# Reshaping a minibinder against a molybdopterin-binding domain protein

Let us begin with the surface that the binder covered. It was made mostly of loops, with a patch of aromatic and aliphatic side chains and several groups of aspartates. It belonged to our target, an oxidoreductase molybdopterin binding domain-containing protein from Betaproteobacteria.

Target sequence: MPGGSMTITLTAGAIALALDPDLLWDDEFAWAATEQSFTRGLTGKPIIQAALRQAGRPITLRNEDDSSAWMTRADMAQLQAWADTPDLRLTLTLRGTAYLVVFRHHDGGPFEARPLVHYADPVPADWVLATLRFMTVTE

Starting binder, 80 residues: ANEEAVRVLKLLLKQLKKYKNAPYAKEIDKLEKKVEKLIKDFDGDEYSPPMSSKDRAKFQKLMTEAMARVKAYRAARRAQ

The two are predicted to dock like this:
């Protein structure tokens, strides 16, 4: 089902959550595996040391604008439950590739959401606009 | 809440008009008319009252139908 596999899913244990396929991978090209340091010697000549980072690639998924990628309060409740679980690994399937991830708690938090329409008595079906923050990990 | 709902309905209307030449043109035209009617119902002459449970359900149902069409179009484009 290659064309139909454009869905984004997040899985932990027996629970799978379908995320909106219109979520934008905001930092897709903002990371590289190479870690580099740079100094200059006494003559001004650059001294460069480099190594491969093993993991920790950020994956930030967000709505592109207010008319796209509407999630629900029910979705956020499930995400909250997962994020409240220490050391939980999740499988994020994104554009046909499975990534082993954790939420990023250090970098703005695991997610944020605002209601599409604010209600005094919100229900689980109410829509939200959300940003989700993950990073890749090794097994 | 009504003012936020009108803002969202106007954004949805813009999306539906963007896809007018896509598959489902007849269904999209019908949805546009429903969205325009609901915008008018919510955007009355004076301050709109808080959204009733009935109006909220109507808004949610229409938004679900319309967004399903927009998502179907976007999915069809990704498959090409």
């Amino acid at each position: 089902m290659p064309g139909g596999s454009m869905t984004i899913t997040l899985t932990a244990g027996a629970i799978a959550l379908a995320l909106d396929p219109d979520l934008l991978w905001d930092d897709e090209f903002a990371w590289a595996a190479t870690e580099q340091s740079f100094t200059r010697g006494l003559t001004g000549k650059p001294i460069i040391q480099a190594a491969l980072r093993q993991a920790g690639r950020p994956i930030t998924l967000r709505n592109e604008d207010d008319s796209s990628a509407w999630m629900t309060r029910a979705d956020m409740a499930q995400l909250q439950a997962w994020a409240d679980t220490p050391d939980l690994r999740l499988t994020l399937t994104l554009r046909g590739t499975a990534y082993l991830v954790v939420f990023r708690h250090h970098d703005g938090g695991p997610f944020e959401a605002r209601p599409l329409v604010h209600y005094a008595d919100p229900v689980p079906a109410d829509w939200v606009l959300a940003t989700l923050r993950f990073m890749t990990v090794t097994e | 809440a009504n003012e936020e709902a009108v803002r969202v309905l106007k954004l949805l209307l813009k999306q539906l008009k963007k896809y007018k030449n896509a598959p489902y043109a007849k269904e999209i035209d019908k949805l546009e008319k429903k969205v325009e009617k609901l915008i008018k119902d919510f955007d009355g002459d004076e301050y709109s009252p808080p959204m009733s449970s009935k109006d909220r359900a109507k808004f949610q149902k229409l938004m679900t139908e319309a967004m399903a069409r927009v998502k179907a179009y976007r999915a069809a484009r990704r498959a090409q």

The binder's first and third helices lay against target Trp70, Leu116, Val117, Tyr119 and Trp127, while its basic side chains reached for the aspartates. All the structures and binding outcomes here were predicted computationally, not measured.

Each variant was made from the best design so far, which I will call the reference. Its changes were carried forward only if predicted binding improved.

## Val8Ala, Lys14Ile and Lys18Arg

On the binder's first helix, Val8 rested against target Trp70 and Leu116, while neither lysine had a steady partner. Introducing these three changes raised the predicted affinity, and the variant became the reference.

Ala8 kept target Leu116, Ile14 met target Ser67, and Arg18 formed a salt bridge with target Asp65 and hydrogen bonds to Ser67. Binder Leu11 also reached target Ser67 and Trp70. A fuller grip on this loop probably helped, though no single change could take the credit.

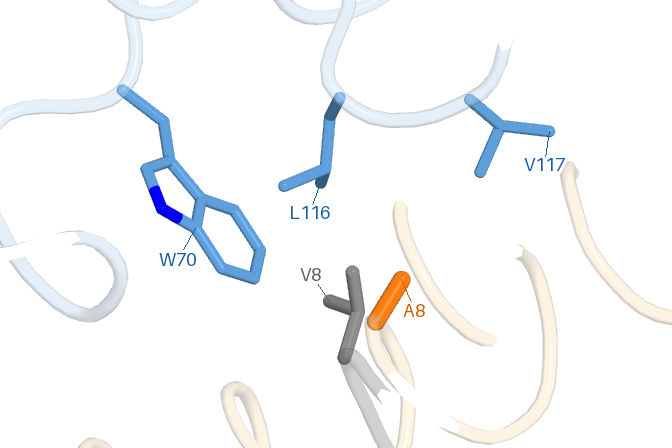
Val8Ala beside target Trp70, Leu116 and Val117, with the old side chain gray, the new one orange and target residues blue. Each close-up shows one of several predicted models, with close polar atoms joined by dashes; the description keeps to bonds found in a majority of the models.

## Arg74Lys

On the third helix, binder Arg74 formed salt bridges with target Asp20 and Asp22 and leaned on Pro21. What Arg74Lys produced was tighter predicted binding, so it was kept.

Lysine held the same partners, while binder Gln15 gained contact with target Trp70, and binder Arg18 with target Ser67. Perhaps the shorter cation let the binder settle more comfortably.

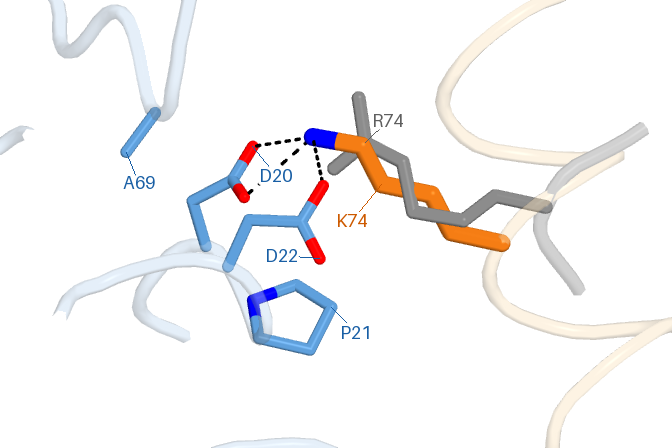
Arg74Lys with target Asp20, Pro21 and Asp22.

## Met51Trp and Lys74Glu

Met51, in a binder loop, grazed target Tyr119, and Lys74 paired with target Asp20 and Asp22. As for this variant, it was predicted to bind more loosely than the reference.

Trp51 remained marginal, while Glu74 put a negative charge beside both aspartates. Repulsion was the likeliest cause, although that change was not tested alone.

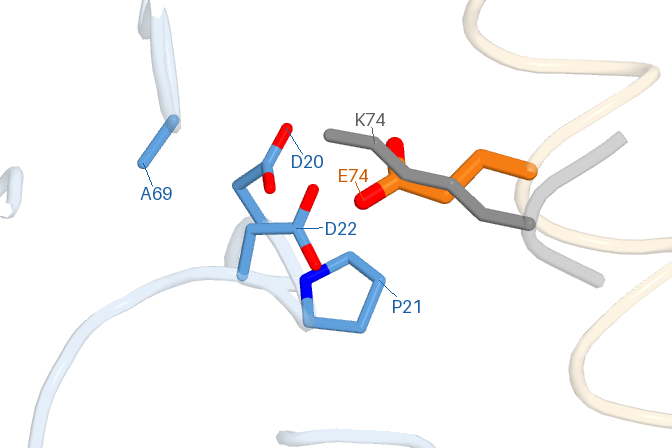
Lys74Glu with target Asp20, Pro21 and Asp22.

## Pro23Lys and Glu36Asn

Neither Pro23, in a binder loop, nor Glu36, on the second helix, had steady contact with the target. Introducing this pair left predicted affinity about the same, and the reference stood.

The new residues also stayed off the interface, which presumably explained the result. Binder Arg18 lost its salt bridge to target Asp65 at no evident cost.

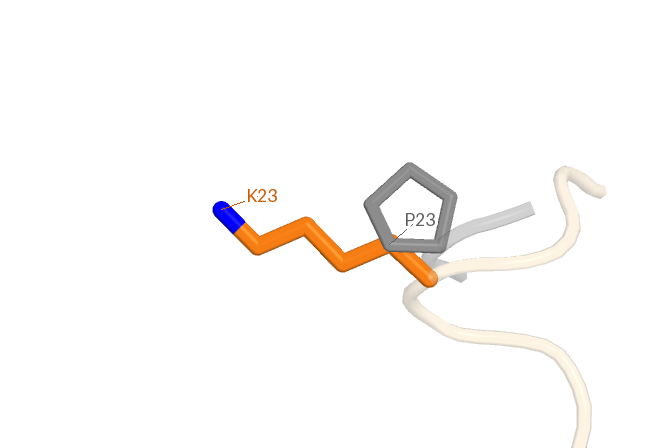
Pro23Lys, with no target residue near enough to draw.

## Ile14Gln, Met51Asn and Arg56Lys

Binder Ile14 touched target Ser67, and Met51 brushed target Tyr119. Arg56, on the third helix, lay against that tyrosine and formed salt bridges with target Asp121 and Asp126. What these changes produced was weaker predicted binding.

Gln14 still touched the serine, Asn51 had no steady contact, and Lys56 kept the tyrosine without the bridges. Binder Arg18 also lost part of its hold on target Ser67. I could not tell which loss mattered.

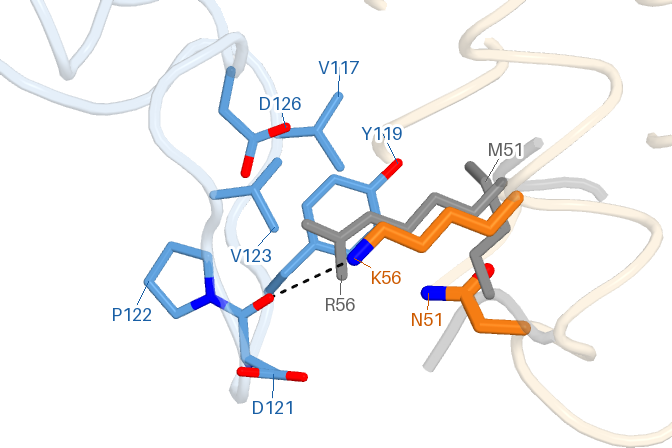
Arg56Lys and Met51Asn near target Tyr119, Asp121 and Asp126.

## Glu4Leu

Early in the first helix, binder Glu4 sat against target Val117 and hydrogen-bonded to the backbone of target His118. With leucine here, the binder was predicted to hold on more loosely.

Leu4 only skimmed the valine, and binder Leu11, Gln15 and Arg18 each lost a contact. A leucine side chain cannot accept a hydrogen bond, so the helix had probably lost an anchor.

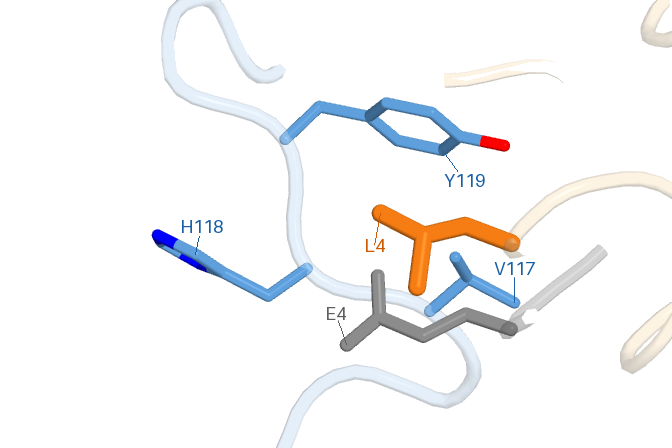
Glu4Leu beside target Val117, His118 and Tyr119.

## Arg56Lys and Met63Tyr

Binder Arg56 engaged target Tyr119, Asp121 and Asp126, while Met63, midway along the third helix, lay against target Trp70 and Trp127. Introducing these changes lowered predicted affinity sharply.

The binder could not be placed reliably, leaving no new contacts to read. Lys56 had already appeared in a less damaging variant, so I suspected that a rigid, bulky tyrosine fitted poorly against the tryptophans.

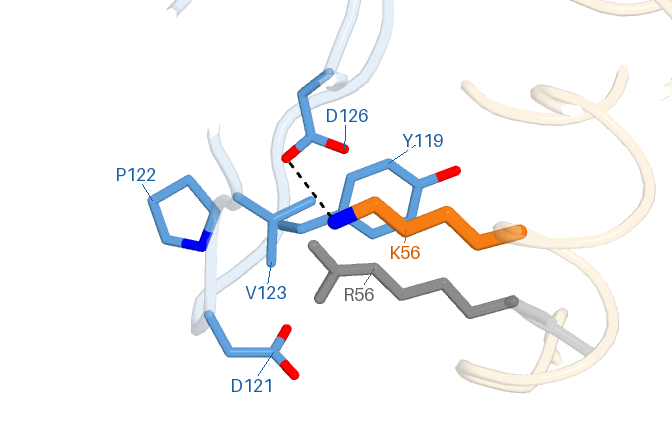
Arg56Lys with target Tyr119, Asp121 and Asp126.

## Arg56Tyr and Gln60Leu

One turn beyond Arg56 and its tyrosine and aspartate partners, binder Gln60 hydrogen-bonded to the backbone of target Ala125. What this pair of changes gave was weaker modelled binding.

Tyr56 still met target Tyr119 and hydrogen-bonded to Asp126, but Leu60 only brushed target Val123 and Asp126. Losing the glutamine's amide may have mattered, though the two effects could not be separated.

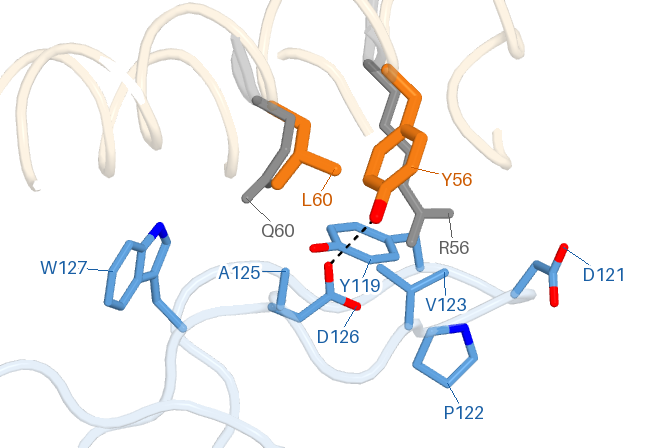
Arg56Tyr and Gln60Leu near target Tyr119, Val123, Ala125 and Asp126.

## Arg56Val and Arg78Ala

Binder Arg56 again began against target Tyr119, Asp121 and Asp126. Arg78, near the binder's end, rested on target Met6 and Pro21. For this variant, the prediction was tighter binding, and it became the reference.

Val56 kept the tyrosine and Ala78 the methionine. Binder Gln60 gained a hydrogen bond to target Asp126, and binder Lys71 reached target Asp20 and the Trp70 backbone. Trimming the arginines may have let other side chains find better positions.

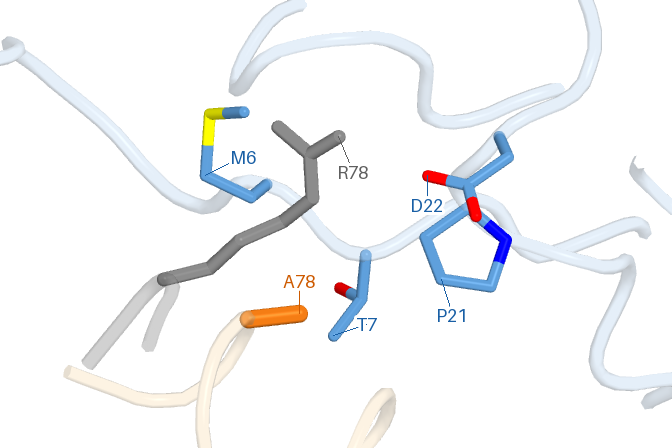
Arg78Ala near target Met6, Thr7, Pro21 and Asp22.

## Pro50Glu and Tyr73Ile

Binder Pro50, in a loop, and Tyr73, on the third helix, had no lasting target contacts. Introducing the two changes raised the computed affinity, and both were carried forward.

Neither new residue engaged the target, and a few contacts elsewhere disappeared. The contacts did not explain this gain.

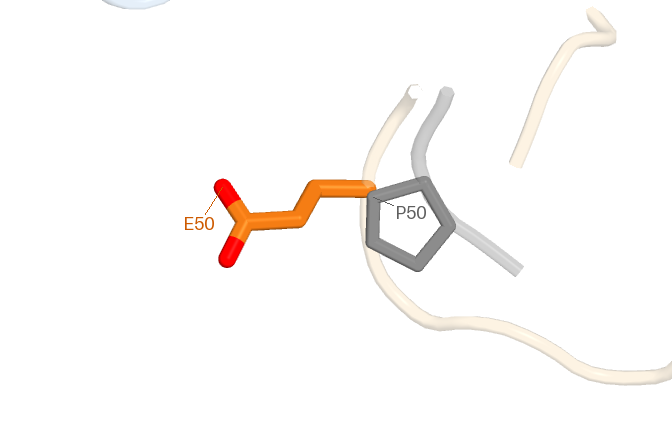
Pro50Glu, with no target residue within drawing distance.

## Leu11Phe, Tyr19Asp and Val56Gly

Binder Leu11 nestled against target Asp66, Ser67 and Trp70, Tyr19 hydrogen-bonded to target Asp22, and Val56 touched target Tyr119. What these changes produced was far weaker predicted binding.

Phe11 kept its partners, but Asp19 and Gly56 had none, and binder Phe59 and Gln60 no longer packed against target Tyr119. Glycine may have loosened the helix, and aspartate probably suited an acidic neighborhood poorly.

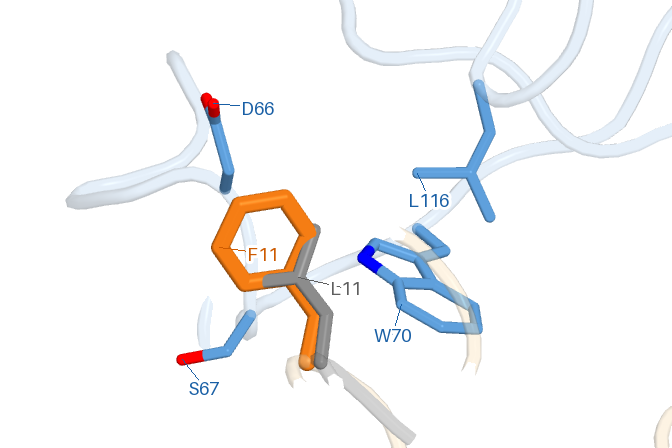
Leu11Phe among target Asp66, Ser67, Trp70 and Leu116.

## Arg18Lys, Gln60Ser and Ala78Asn

Binder Arg18 held target Asp65 and Ser67, Gln60 hydrogen-bonded to target Tyr119 and Asp126, and Ala78 grazed target Gly4 and Thr7. As for this combination, it was expected to bind more loosely.

All three replacements made only glancing contacts. Lysine lacks arginine's spread of hydrogen-bond donors, and serine lacks glutamine's reach, so either could have contributed.

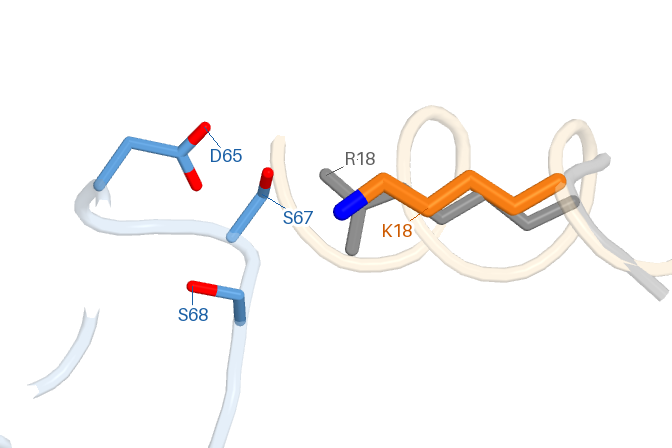
Arg18Lys beside target Asp65, Ser67 and Ser68.

## Val56Arg

Here binder Val56, resting on target Tyr119, went back to arginine. Introducing this change lowered predicted affinity.

The salt bridges to target Asp121 and Asp126 returned, but binder Phe59 lost target Tyr119, and binder Gln15 lost its packing against target Ser67 and Trp70. Exposed salt bridges often earn little, since their charges must shed water, and these apparently did not repay the disturbed packing.

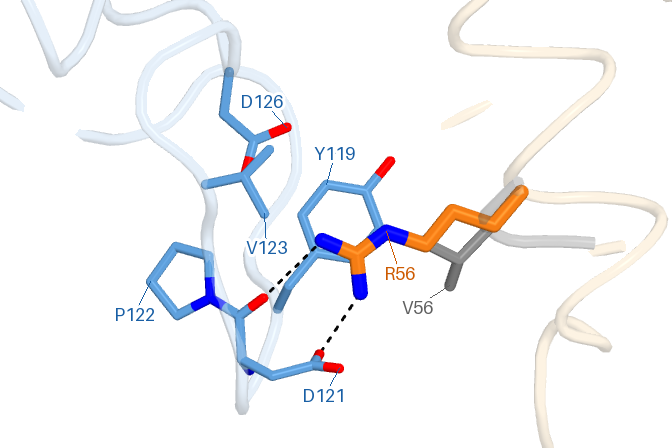
Val56Arg with target Tyr119, Asp121 and Asp126.

## Phe42Leu, Asp45Asn and Gln60Ser

Binder Phe42, on the second helix, and Asp45, in the following loop, had no steady target partners, whereas Gln60 bonded to target Tyr119 and Asp126. What the three changes yielded was much weaker computed binding.

Ser60 scarcely reached the tyrosine, and the other two stayed off the target. The lost hydrogen bonds were a plausible cause, though effects on the binder's own fold could have added to them.

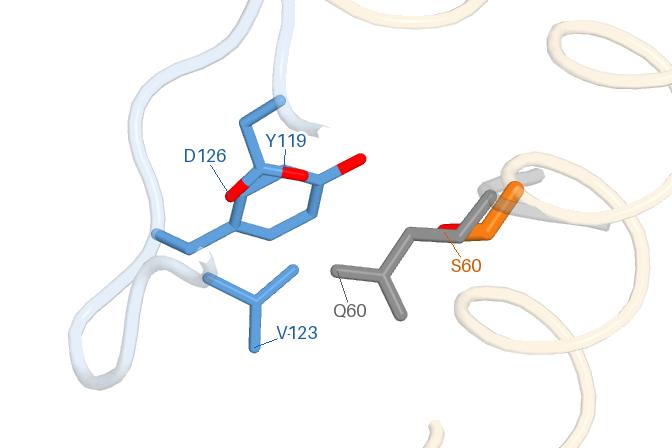
Gln60Ser near target Tyr119, Val123 and Asp126.

## Val56Arg and Thr64Ala

Binder Val56 touched target Tyr119, while Thr64, on the same helix, made no steady contact. For this pair, the prediction was looser binding.

Ala64 found no partner. Arg56 regained its salt bridges, but binder Phe59 again lost target Tyr119, and binder Gln60 lost its hydrogen bond to that ring. The resemblance to Val56Arg alone pointed to the arginine.

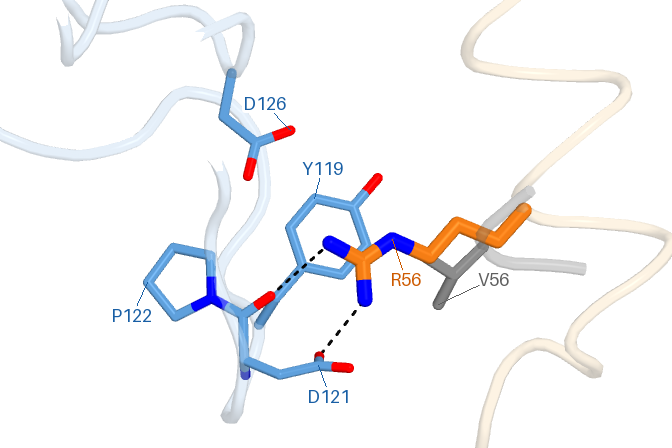
Val56Arg beside target Tyr119, Asp121, Pro122 and Asp126.

## Met63Leu

Binder Met63 spanned target Trp70 and Trp127. Introducing leucine reduced the modelled affinity.

Leu63 reached only Trp127, and binder Val56 and Phe59 came away from target Tyr119, despite some gains farther along the helix. The site seemed to need methionine's length and flexibility as well as its hydrophobicity.

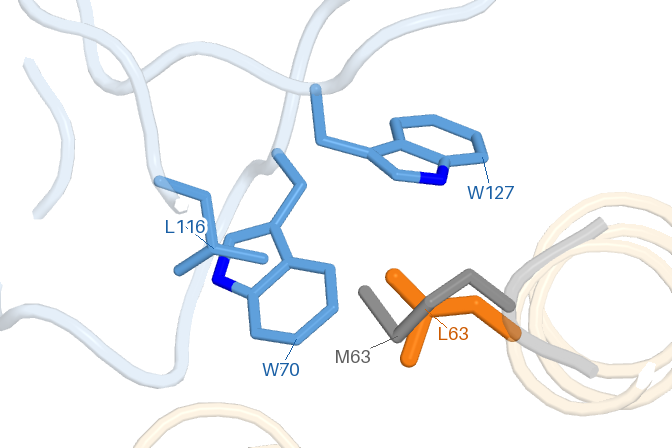
Met63Leu with target Trp70, Leu116 and Trp127.

## Glu3Arg, Phe59Leu and Gln60Ser

Binder Glu3 had no steady partner, Phe59 covered target Val117 and Tyr119, and Gln60 bonded to target Tyr119 and Asp126. What these changes produced was a large drop in predicted binding.

Leu59 kept both partners, but Arg3 and Ser60 had none, and binder Glu4 lost its packing against target Val117. Every variant with Ser60 had fared worse, which implicated it without isolating it.

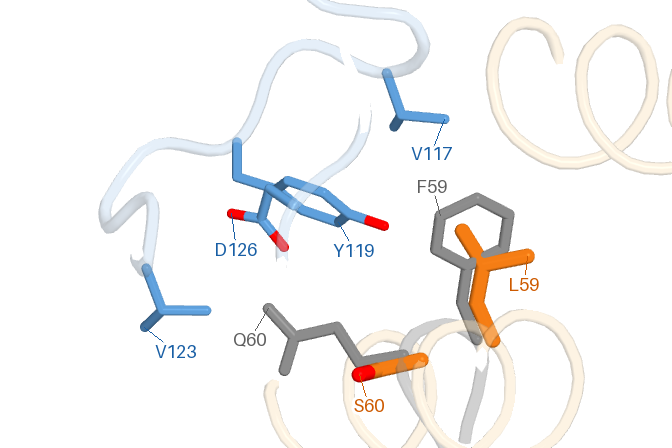
Phe59Leu and Gln60Ser near target Val117, Tyr119 and Asp126.

## Val56Arg and Phe59Ile

Binder Val56 and Phe59 shared target Tyr119, and the phenylalanine also touched target Val117. As for this variant, it was predicted to bind far more loosely.

Arg56 made its salt bridges, but Ile59 had no steady contact, and binder Gln60 let go of the tyrosine. The loss exceeded that from Val56Arg alone, suggesting that a shorter, branched side chain could not replace the ring.

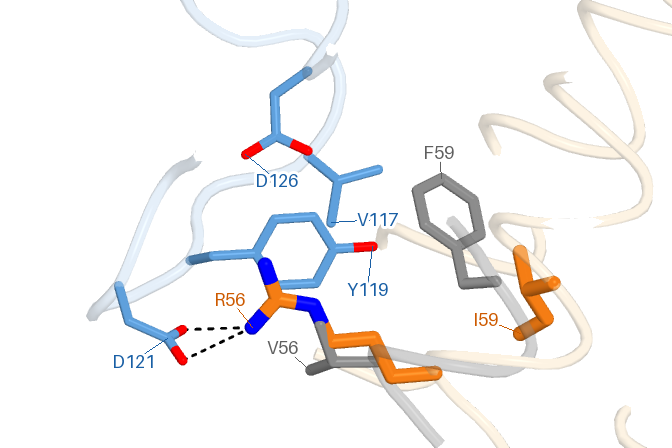
Val56Arg and Phe59Ile with target Val117, Tyr119, Asp121 and Asp126.

## The resulting design and what the target wants

The best design was the reference reached with Pro50Glu and Tyr73Ile, which also carried Val8Ala, Lys14Ile, Lys18Arg, Arg56Val, Arg74Lys and Arg78Ala. It was predicted to bind far better than the starting binder, with a confidently modelled interface.

Final sequence: ANEEAVRALKLLLIQLKRYKNAPYAKEIDKLEKKVEKLIKDFDGDEYSPEMSSKDVAKFQKLMTEAMARVKAIKAARAAQ

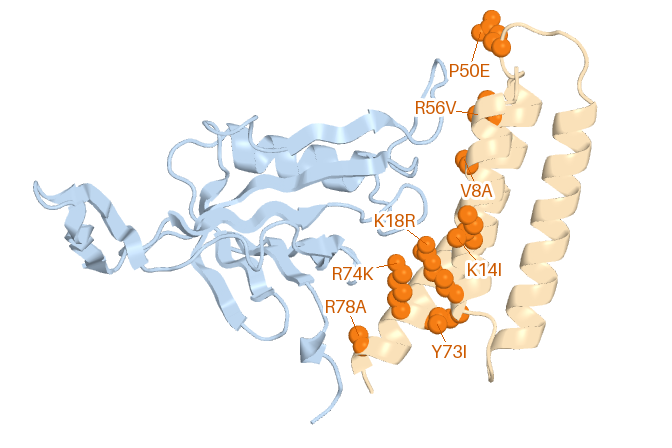
The final complex, with the target pale blue, the binder pale orange and side chains that differ from the start as orange spheres.

So what did the predictions favor? At the center, they favored closely fitted hydrophobic side chains: binder Leu11 and Leu12 on target Trp70, binder Met63 and Met67 across target Trp70 and Trp127, and an aromatic binder Phe59 over target Val117 and Tyr119, with a compact valine beside it at position 56.

Around that center, they favored polar side chains with enough reach. Binder Glu4 met the backbone of target His118, binder Arg18 met target Asp65 and Ser67, binder Gln60 met target Tyr119 and Asp126, and binder Lys74 met target Asp20 and Asp22.

Single changes argued against leucine at binder positions 4 and 63, and against arginine at 56. Combined changes argued, less directly, against acids at 19 and 74, glycine at 56, smaller residues at 59, serine or leucine at 60 and tyrosine at 63. Near target Tyr119, the predictions favored preserving the packing over adding salt bridges.